Computed effects of CDR substitutions in a nanobody against a DUF952 domain-containing protein

The target was a DUF952 domain-containing protein from the Microgenomates group: MKVFHLVRKDDWEKRKDLEYYAPPSLEREGFIHCSTVGQVLATASRRFSGVTDLLILIVNSDKVPTEIVYEDLRGTGEKHPHIYGPLSREAIEKVIAFLCDKDGEFTSLPIELDKYD
The starting binder, the first template, was a nanobody (VHH), with both chains numbered sequentially as shown: QVQLQESGGGLVQPGGSLRLSCAASGFTRGINEYGWFRQAPGKEREFVAASQKFFRETNYADSVKGRFTISTDNAKNTVYLQMNSLNSGDTAVYYCAAKYAGLTIKTKPEDYKYWGQGTQVTVSS

Folding the sequences together gives this model.
């Protein structure tokens, strides 16, 4: 099973060569924010509108030794996967570019994600 | 929002033992590291011991190594400090601290986000 993490290229580049990936949310909130494939577009448009250097990390949940919890901590009515620990490089299967349109909106998934539908 | 409450402090003779407990409540799922710190009168708060869940690592200050043992009960969200062979240099207020996940065990007070109120340990004959 795969879960999907959105990150800006600059933030990824700072961390890509480390043994483990630990974005700031891990220390700030206790977990890494992720999406199901069906949640990626809405999350990108809501949280990253206008960001031209967005990346999607494809995470293999089978290689995550810590807890992954589908939960709705903010009460939005929708549960999202949260990873309660840092990610090994082995758990990060692929990194792909995620482009917005001229208005800063994310309207279609990269073709690489079609197989996770 | 994590709340920490220490217990188990008190008066003990040199060479004696005490077991401190720290109960965590609130949003504890994200807590990856528990630490014990202590502060004697007129001194800065100093690191005693820490336990990290993800890598299952522990760290101890040199002054307590071999005498103190940190342990956790994740089902109860409780961390313990077993203190053996106590001496007068161990007299202090002991604080439980917690933080969310990171890659390495932290030993500085400013790296810990949540703090208990402290429990007094007094070693005197």
């Amino acid at each position: 099973m795969k879960v999907f993490h959105l990150v800006r290229k600059d933030d990824w580049e700072k961390r890509k060569d480390l043994e483990y990936y630990a974005p700031p949310s891990l220390e700030r909130e206790g977990f890494i924010h992720c999406s199901t494939v069906g949640q990626v577009l809405a999350t990108a448009s809501r949280r990253f509108s206008g960001v031209t250097d967005l990346l999607i990390l494809i995470v293999n949940s089978d290689k995550v030794p810590t807890e992954i919890v589908y939960e709705d901590l903010r009460g939005t009515g929708e549960k999202h996967p949260h990873i309660y620990g840092p990610l090994s490089r082995e758990a990060i299967e692929k990194v792909i570019a995620f482009l917005c349109d001229k208005d800063g909106e994310f309207t279609s998934l990269p073709i690489e994600l079609d197989k996770y539908d | 929002q994590v709340q920490l409450q220490e217990s188990g402090g008190g008066l003990v003779q040199p060479g004696g033992s005490l077991r401190l407990s720290c109960a965590a409540s609130g949003f504890t799922r994200g807590i990856n590291e528990y630490g014990w710190f202590r502060q004697a009168p007129g001194k800065e708060r100093e690191f005693v011991a820490a336990s990290q869940k993800f890598f299952r690592e522990t760290n101890y200050a040199d002054s307590v190594k071999g005498r103190f043992t940190i342990s956790t009960d994740n089902a109860k969200n409780t961390v313990y400090l077993q203190m053996n062979s106590l001496n007068s240099g161990d007299t202090a207020v002991y604080y439980c601290a917690a933080k969310y996940a990171g890659l390495t065990i932290k030993t500085k007070p400013e790296d810990y986000k949540y703090w208990g109120q402290g429990t007094q340990v007094t070693v005197s004959s």
No affinity was measured for any of these designs; the structures and the binding outcomes below are all computed predictions.

The first mutant carried a single substitution in CDR3, T104V. Given this change, the binder was predicted to bind the target no differently, and the template was kept. T104 had no steady contact with the target, and neither did V104. The model did show binder R29, in CDR1, gaining a salt bridge with target E71, but this came with no predicted benefit. Exchanging a small polar side chain for a small nonpolar one probably matters little where the residue does not touch the target.

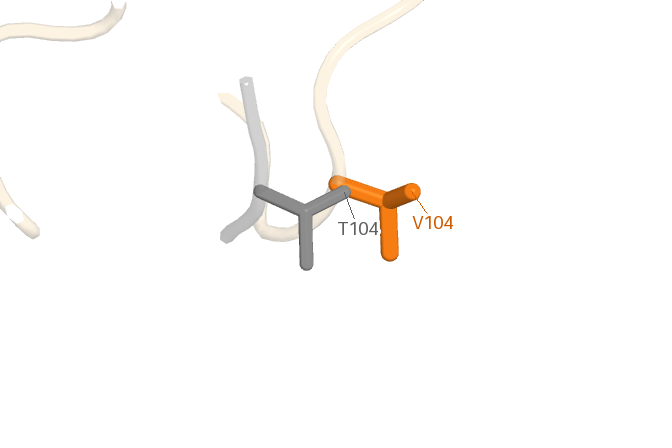
Close-up of T104V, with the old side chain in gray and the new one in orange; no target residue (blue) is close enough to be drawn. Only one of the repeated predictions is pictured each time, with dashes for its possible hydrogen bonds; only those that persist from model to model count as bonds in the text.

The next mutant combined F27A and N32H in CDR1 with Y100F in CDR3. It was classified as affinity-enhancing by prediction, and it became the new template. F27 had packed against target L73 and Y84, and A27 gave up both contacts. N32 had made no steady contact, whereas H32 hydrogen-bonded to the backbone of target Y84. F100 kept the contacts of Y100 along the target helix, with E27, R28 and E29, and with the neighboring G30. The new hydrogen bond may have outweighed the packing lost at position 27, but the three substitutions were made together and their contributions cannot be separated here.

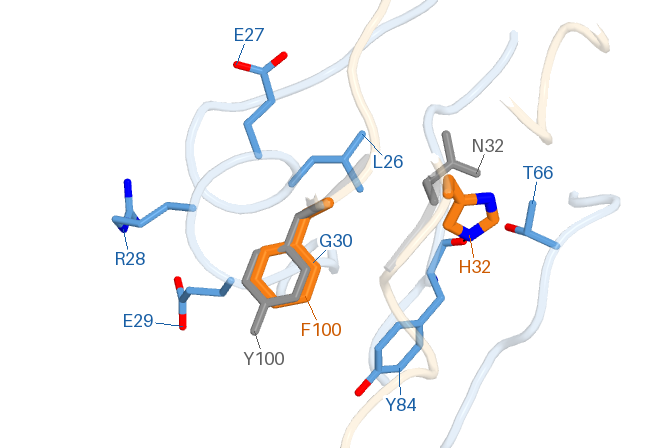
Close-up of Y100F and N32H, with target residues L26, E27, R28, E29, G30, T66 and Y84.

In CDR3, G102R was then introduced into the new template. Through this substitution the binder's predicted affinity for the target fell by a large margin, and the template was retained. G102 had only grazed target E27, while R102 packed against it and formed a salt bridge. Elsewhere, binder F54 lost its packing on target P65. An added charge pair was therefore not enough for a better prediction; a plausible reason is that the interface has little room for a long side chain in place of glycine.

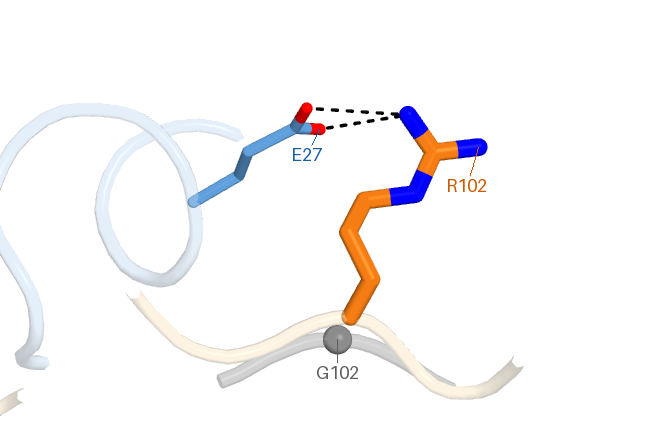
Close-up of G102R, with target residue E27.

The substitution L103V shortened a nonpolar side chain in CDR3. With it, the binder was predicted to bind the target much worse, so the template did not change. L103 had packed on target A22 and P86, but V103 made only marginal contact with those residues and with Y20. Valine is nonpolar too, so the loss probably reflects its smaller size, which left this patch poorly filled.

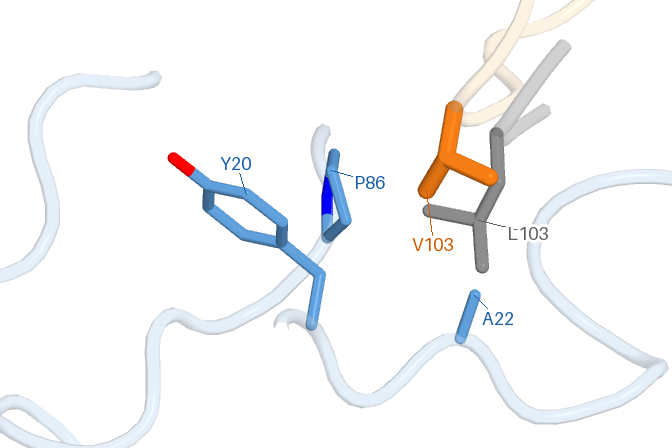
Close-up of L103V, with target residues Y20, A22 and P86.

R29S replaced a long, positively charged CDR1 residue with a short, neutral one. This mutant was classified as strongly affinity-reducing by prediction, and the template stayed in place. In the template, R29 formed salt bridges with target E67 and E71 and packed on E67, V69 and Y84. The model could not place S29 reliably, so its contacts are unknown. Serine has no charge to pair with the two glutamates, which probably accounts for much of the predicted loss.

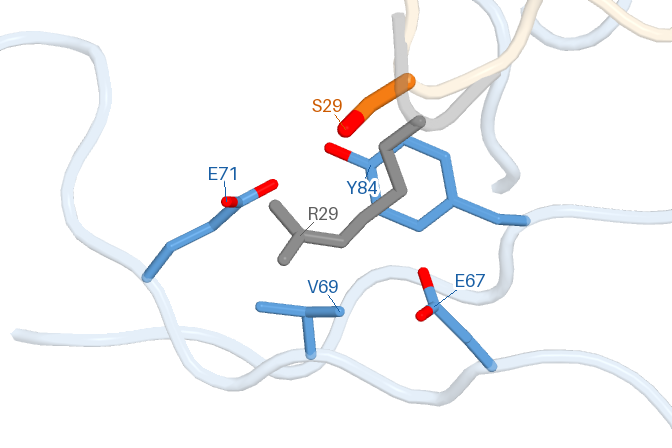
Close-up of R29S, with target residues E67, V69, E71 and Y84.

H32V altered the CDR1 position that had earlier changed from asparagine to histidine. Through this substitution the predicted affinity dropped sharply, and the template was kept. H32 had hydrogen-bonded to the backbone of target Y84; V32 made no steady contact with the target. Valine's side chain cannot form hydrogen bonds, so losing that interaction is the likely cause. As a single substitution, this result supports a real role for H32 in the modelled interface.

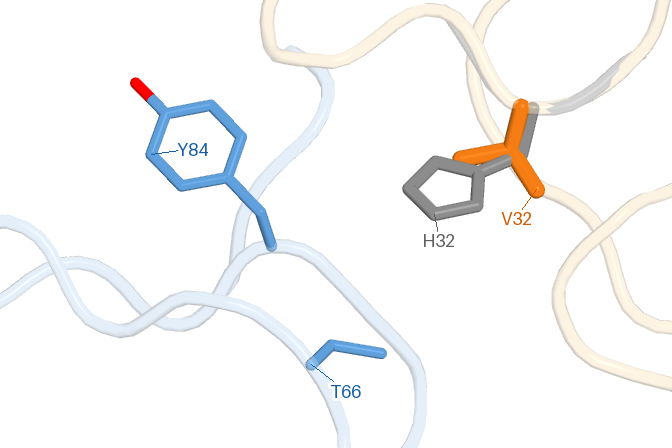
Close-up of H32V, with target residues T66 and Y84.

Another mutant carried R29L and G30L in CDR1 together with F54K in CDR2. With these changes the binder was predicted to bind the target far worse, and the template was not replaced. R29 had supplied the salt bridges to target E67 and E71, binder G30 had lightly touched target G30 and Y84, and F54 had packed on target Y20, P65, T66 and P86. None of the three new side chains was placed with confidence. Loss of the charge at position 29 probably contributed, as R29S had also been predicted to be much worse, but the shares of the other two substitutions are unresolved.

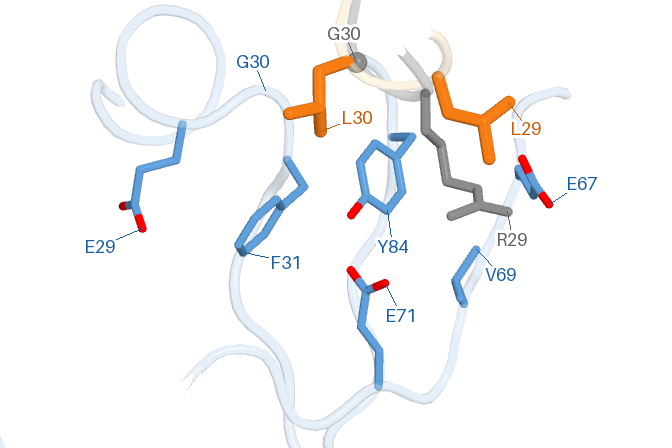
Close-up of R29L and G30L, laid onto the earlier design's pose, with target residues E29, G30, F31, E67, V69, E71 and Y84.

A101V enlarged a small nonpolar residue in CDR3. The mutant was classified as affinity-neutral by prediction, and the template was left as it was. A101 had packed on target L26; V101 kept that contact and added one with P86. The modest gain in nonpolar surface was evidently tolerated, though it seems to have been too small to shift the prediction.

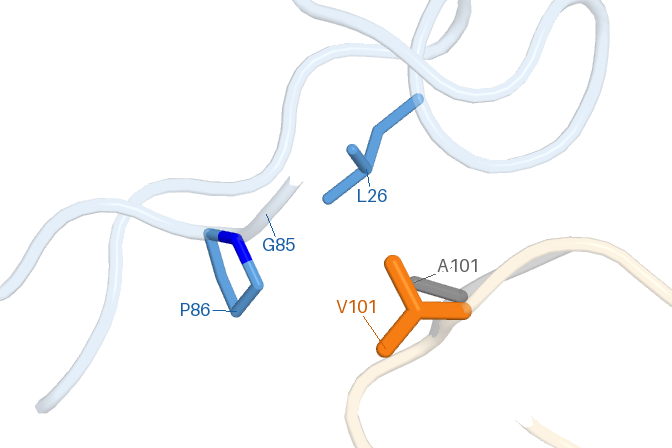
Close-up of A101V, with target residues L26, G85 and P86.

R29W and G30A in CDR1 were then combined with G102Y in CDR3. Through these substitutions the binder's predicted affinity fell by a wide margin, and the template carried on unchanged. The contacts at stake were R29's salt bridges with target E67 and E71 and its packing on E67, V69 and Y84, along with light touches from binder G30 and G102. The model gave no reliable placement for W29, A30 or Y102. Tryptophan is large but uncharged, so it probably could not replace arginine beside two glutamates. The effects of the two glycine substitutions remain mixed with that one.

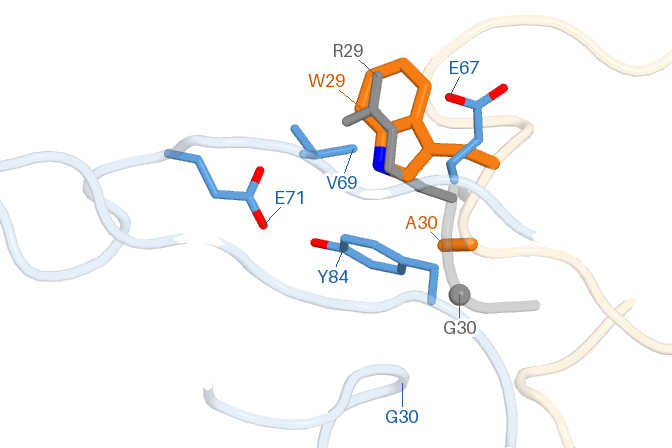
Close-up of R29W and G30A, with target residues G30, E67, V69, E71 and Y84.

The next mutant held R29T in CDR1, F54Y in CDR2 and A101L in CDR3. With all three, the binder was predicted to bind the target worse, and the template was retained. T29 still packed on target E67 and Y84 but had no salt bridge. Y54 kept Y20, T66 and P86 and lost P65. L101 packed on P86 instead of L26, while binder L103 lost its own contact with P86. The missing charge at position 29 is a likely contributor, although the combination does not show how much each substitution mattered.

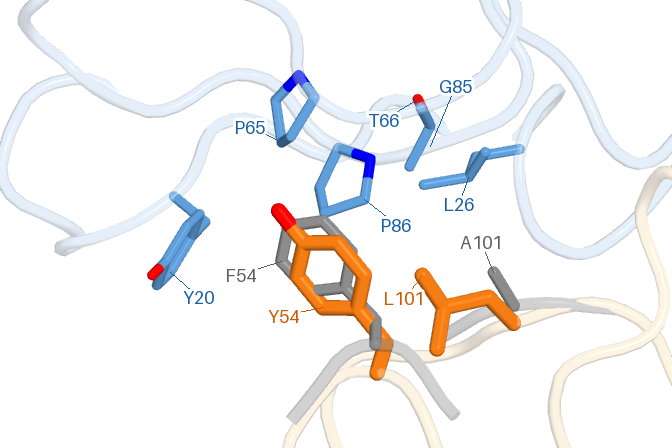
Close-up of F54Y and A101L, with target residues Y20, L26, P65, T66, G85 and P86.

F100W put a larger aromatic side chain into CDR3. The mutant was classified as strongly affinity-reducing by prediction, so the template remained. Both F100 and W100 packed on target E27, R28, E29 and G30, so the listed contacts do not explain the drop. The greater bulk of tryptophan may fit less well against this stretch, but that is only an inference.

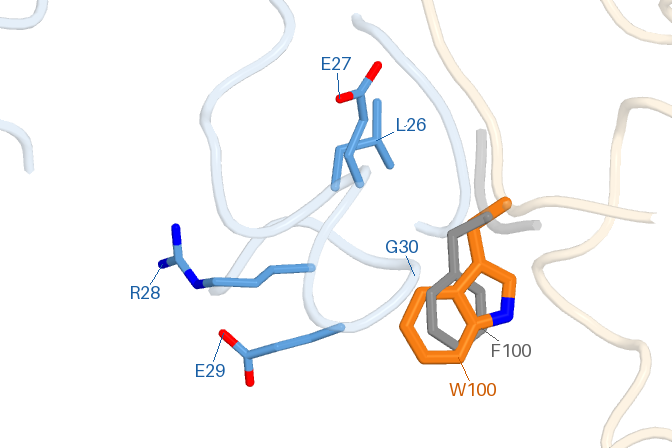
Close-up of F100W, with target residues L26, E27, R28, E29 and G30.

R29D in CDR1 was joined with F100L and L103I in CDR3. Through these substitutions the predicted affinity fell steeply, and the template was kept. None of the new side chains was confidently placed, so what replaced the contacts of R29, F100 and L103 is unknown. At position 29 a positive charge became a negative one facing target E67 and E71, where repulsion would be expected. The other two changes may also have contributed, and the result does not separate them.

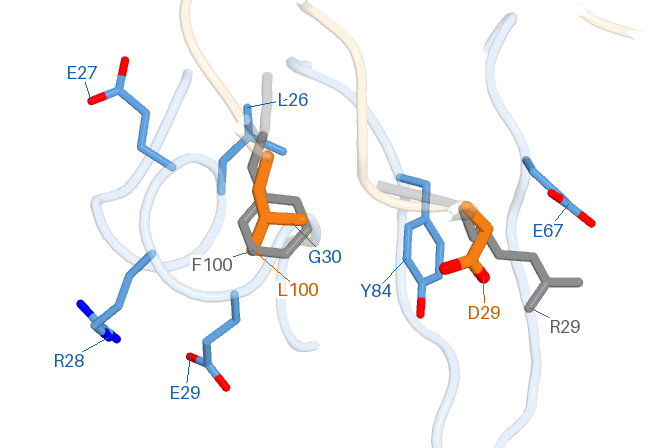
Close-up of R29D and F100L, laid onto the earlier design's pose, with target residues L26, E27, R28, E29, G30, E67 and Y84.

F55Y in CDR2 was tested with G102I and L103W in CDR3. With this set, the binder was predicted to bind the target much worse, and the template stood. Y55 only grazed target Y20, on which F55 had packed. I102 packed on P86, and W103 packed on Y20 and A22 but not on P86, which L103 had reached. Binder F54 lost P65, and A101 lost L26. Bulky side chains at neighboring positions 102 and 103 may have disturbed the surrounding packing, but no single substitution can be blamed.

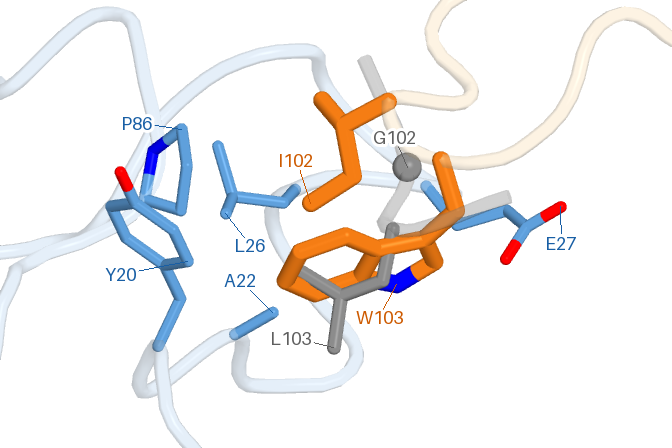
Close-up of L103W and G102I, with target residues Y20, A22, L26, E27 and P86.

A101F placed an aromatic ring at the CDR3 position where valine had been tried. This mutant was classified as affinity-enhancing by prediction, and it became the template. A101 had packed only on target L26, while F101 packed on A22, L26 and P86. Binder L103 lost its packing on A22 and P86, so F101 took over those contacts. The larger nonpolar surface probably suits this patch.

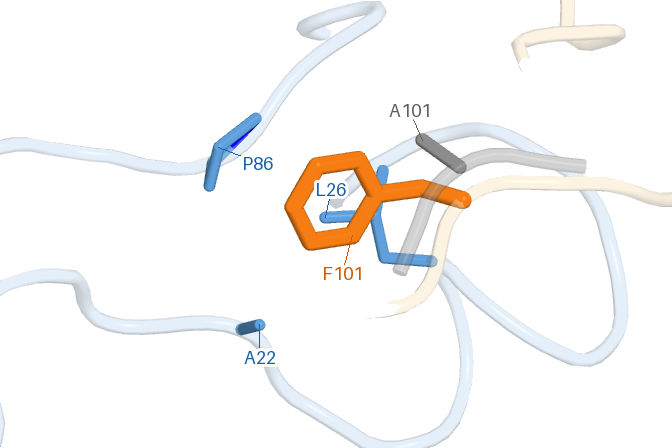
Close-up of A101F, with target residues A22, L26 and P86.

On this updated template, F55L and E57S in CDR2 were combined with F100Y in CDR3. Through these substitutions the binder's predicted affinity declined, and the template was not changed. L55 had no steady contact, whereas F55 had packed on target Y20. Position 57 made no steady contact before or after. Y100 kept the packing of F100 on E27, R28, E29 and G30. The lost aromatic contact at position 55 is one plausible cause, but the tyrosine at position 100 may also have played a part.

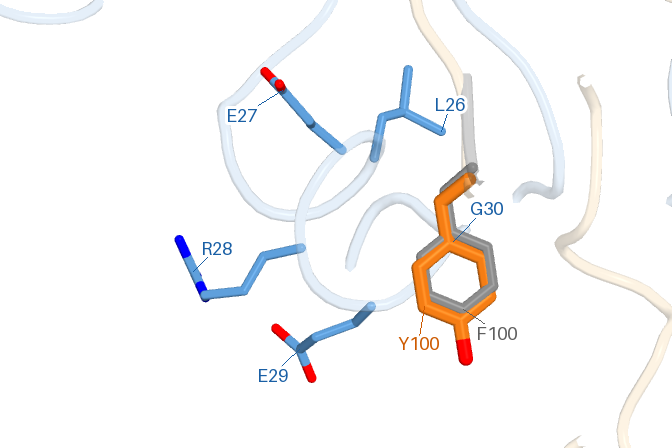
Close-up of F100Y, with target residues L26, E27, R28, E29 and G30.

L103Y changed a CDR3 residue that, beside F101, only lightly touched target Y20. Given this substitution, the binder was predicted to bind the target better, and the mutant was carried forward as the template. Y103 packed on target L18, Y20 and A22 and hydrogen-bonded to the backbone of Y20 and A22. Tyrosine offers both an aromatic ring and a polar hydroxyl, a combination that probably suits this site.

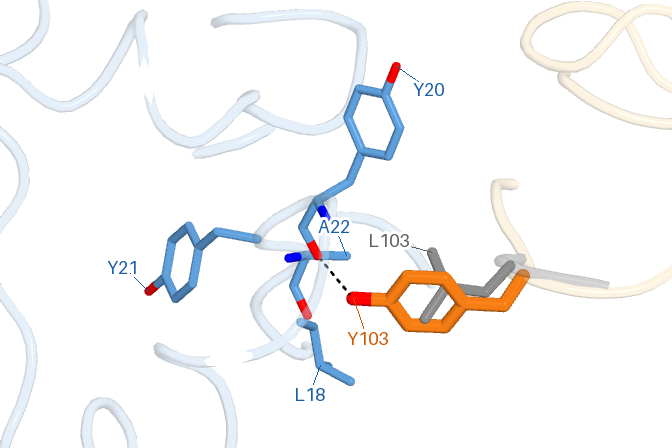
Close-up of L103Y, with target residues L18, Y20, Y21 and A22.

R29G in CDR1 was combined with F54H and F55Q in CDR2. The mutant was classified as strongly affinity-reducing by prediction, and the template was kept. R29 had formed a salt bridge with target E67, but G29 only brushed Y84. H54 had no steady contact, and Q55 was reduced to slight contact with Y20 and P86. Binder Y103 also lost its packing on Y20, and K113 lost a hydrogen bond to the backbone of R28. Removing a charge and two nonpolar aromatic side chains together probably weakened several parts of the interface, in proportions that cannot be assigned.

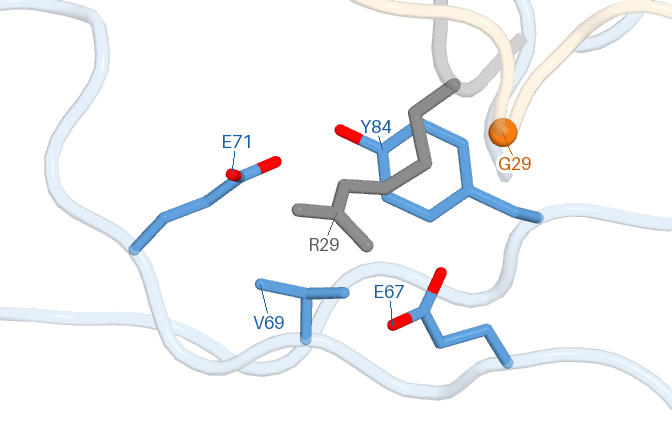
Close-up of R29G, with target residues E67, V69, E71 and Y84.

The best design was therefore the template carrying F27A, N32H, Y100F, A101F and L103Y, predicted to bind far better than the starting binder: QVQLQESGGGLVQPGGSLRLSCAASGATRGIHEYGWFRQAPGKEREFVAASQKFFRETNYADSVKGRFTISTDNAKNTVYLQMNSLNSGDTAVYYCAAKFFGYTIKTKPEDYKYWGQGTQVTVSS

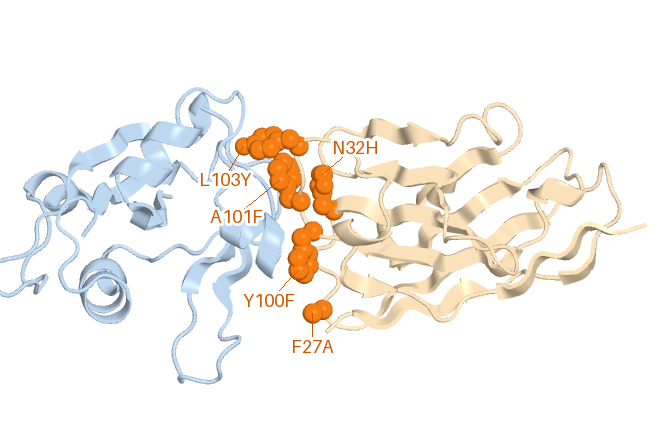
The whole final complex, with the target in pale blue, the binder in pale orange and the side chains that differ from the start as orange spheres.

Overall, the predictions favor a binder that places a positive charge near target E67 and covers the neighboring nonpolar and aromatic surface. At position 29 they favor arginine: serine alone was much worse, and every other replacement belonged to a losing combination. At position 32, histidine is favored over valine, probably for its hydrogen bond to the backbone of Y84.

In CDR3, phenylalanine is favored at position 100, where tryptophan alone was much worse; its advantage over tyrosine was never isolated. Position 101 favors phenylalanine, which reaches A22, L26 and P86, while valine made no difference. Position 103 favors tyrosine beside F101, and shortening the earlier leucine to valine was costly. Glycine is the safest choice at position 102, since arginine was much worse despite its salt bridge.

In CDR2, F54 and F55 are best kept as nonpolar aromatic residues against Y20 and its surroundings, though their replacements were tested only in combinations. The main things to avoid are losing the charge at position 29, adding bulk at position 102, and assuming that an extra contact or salt bridge will improve predicted binding.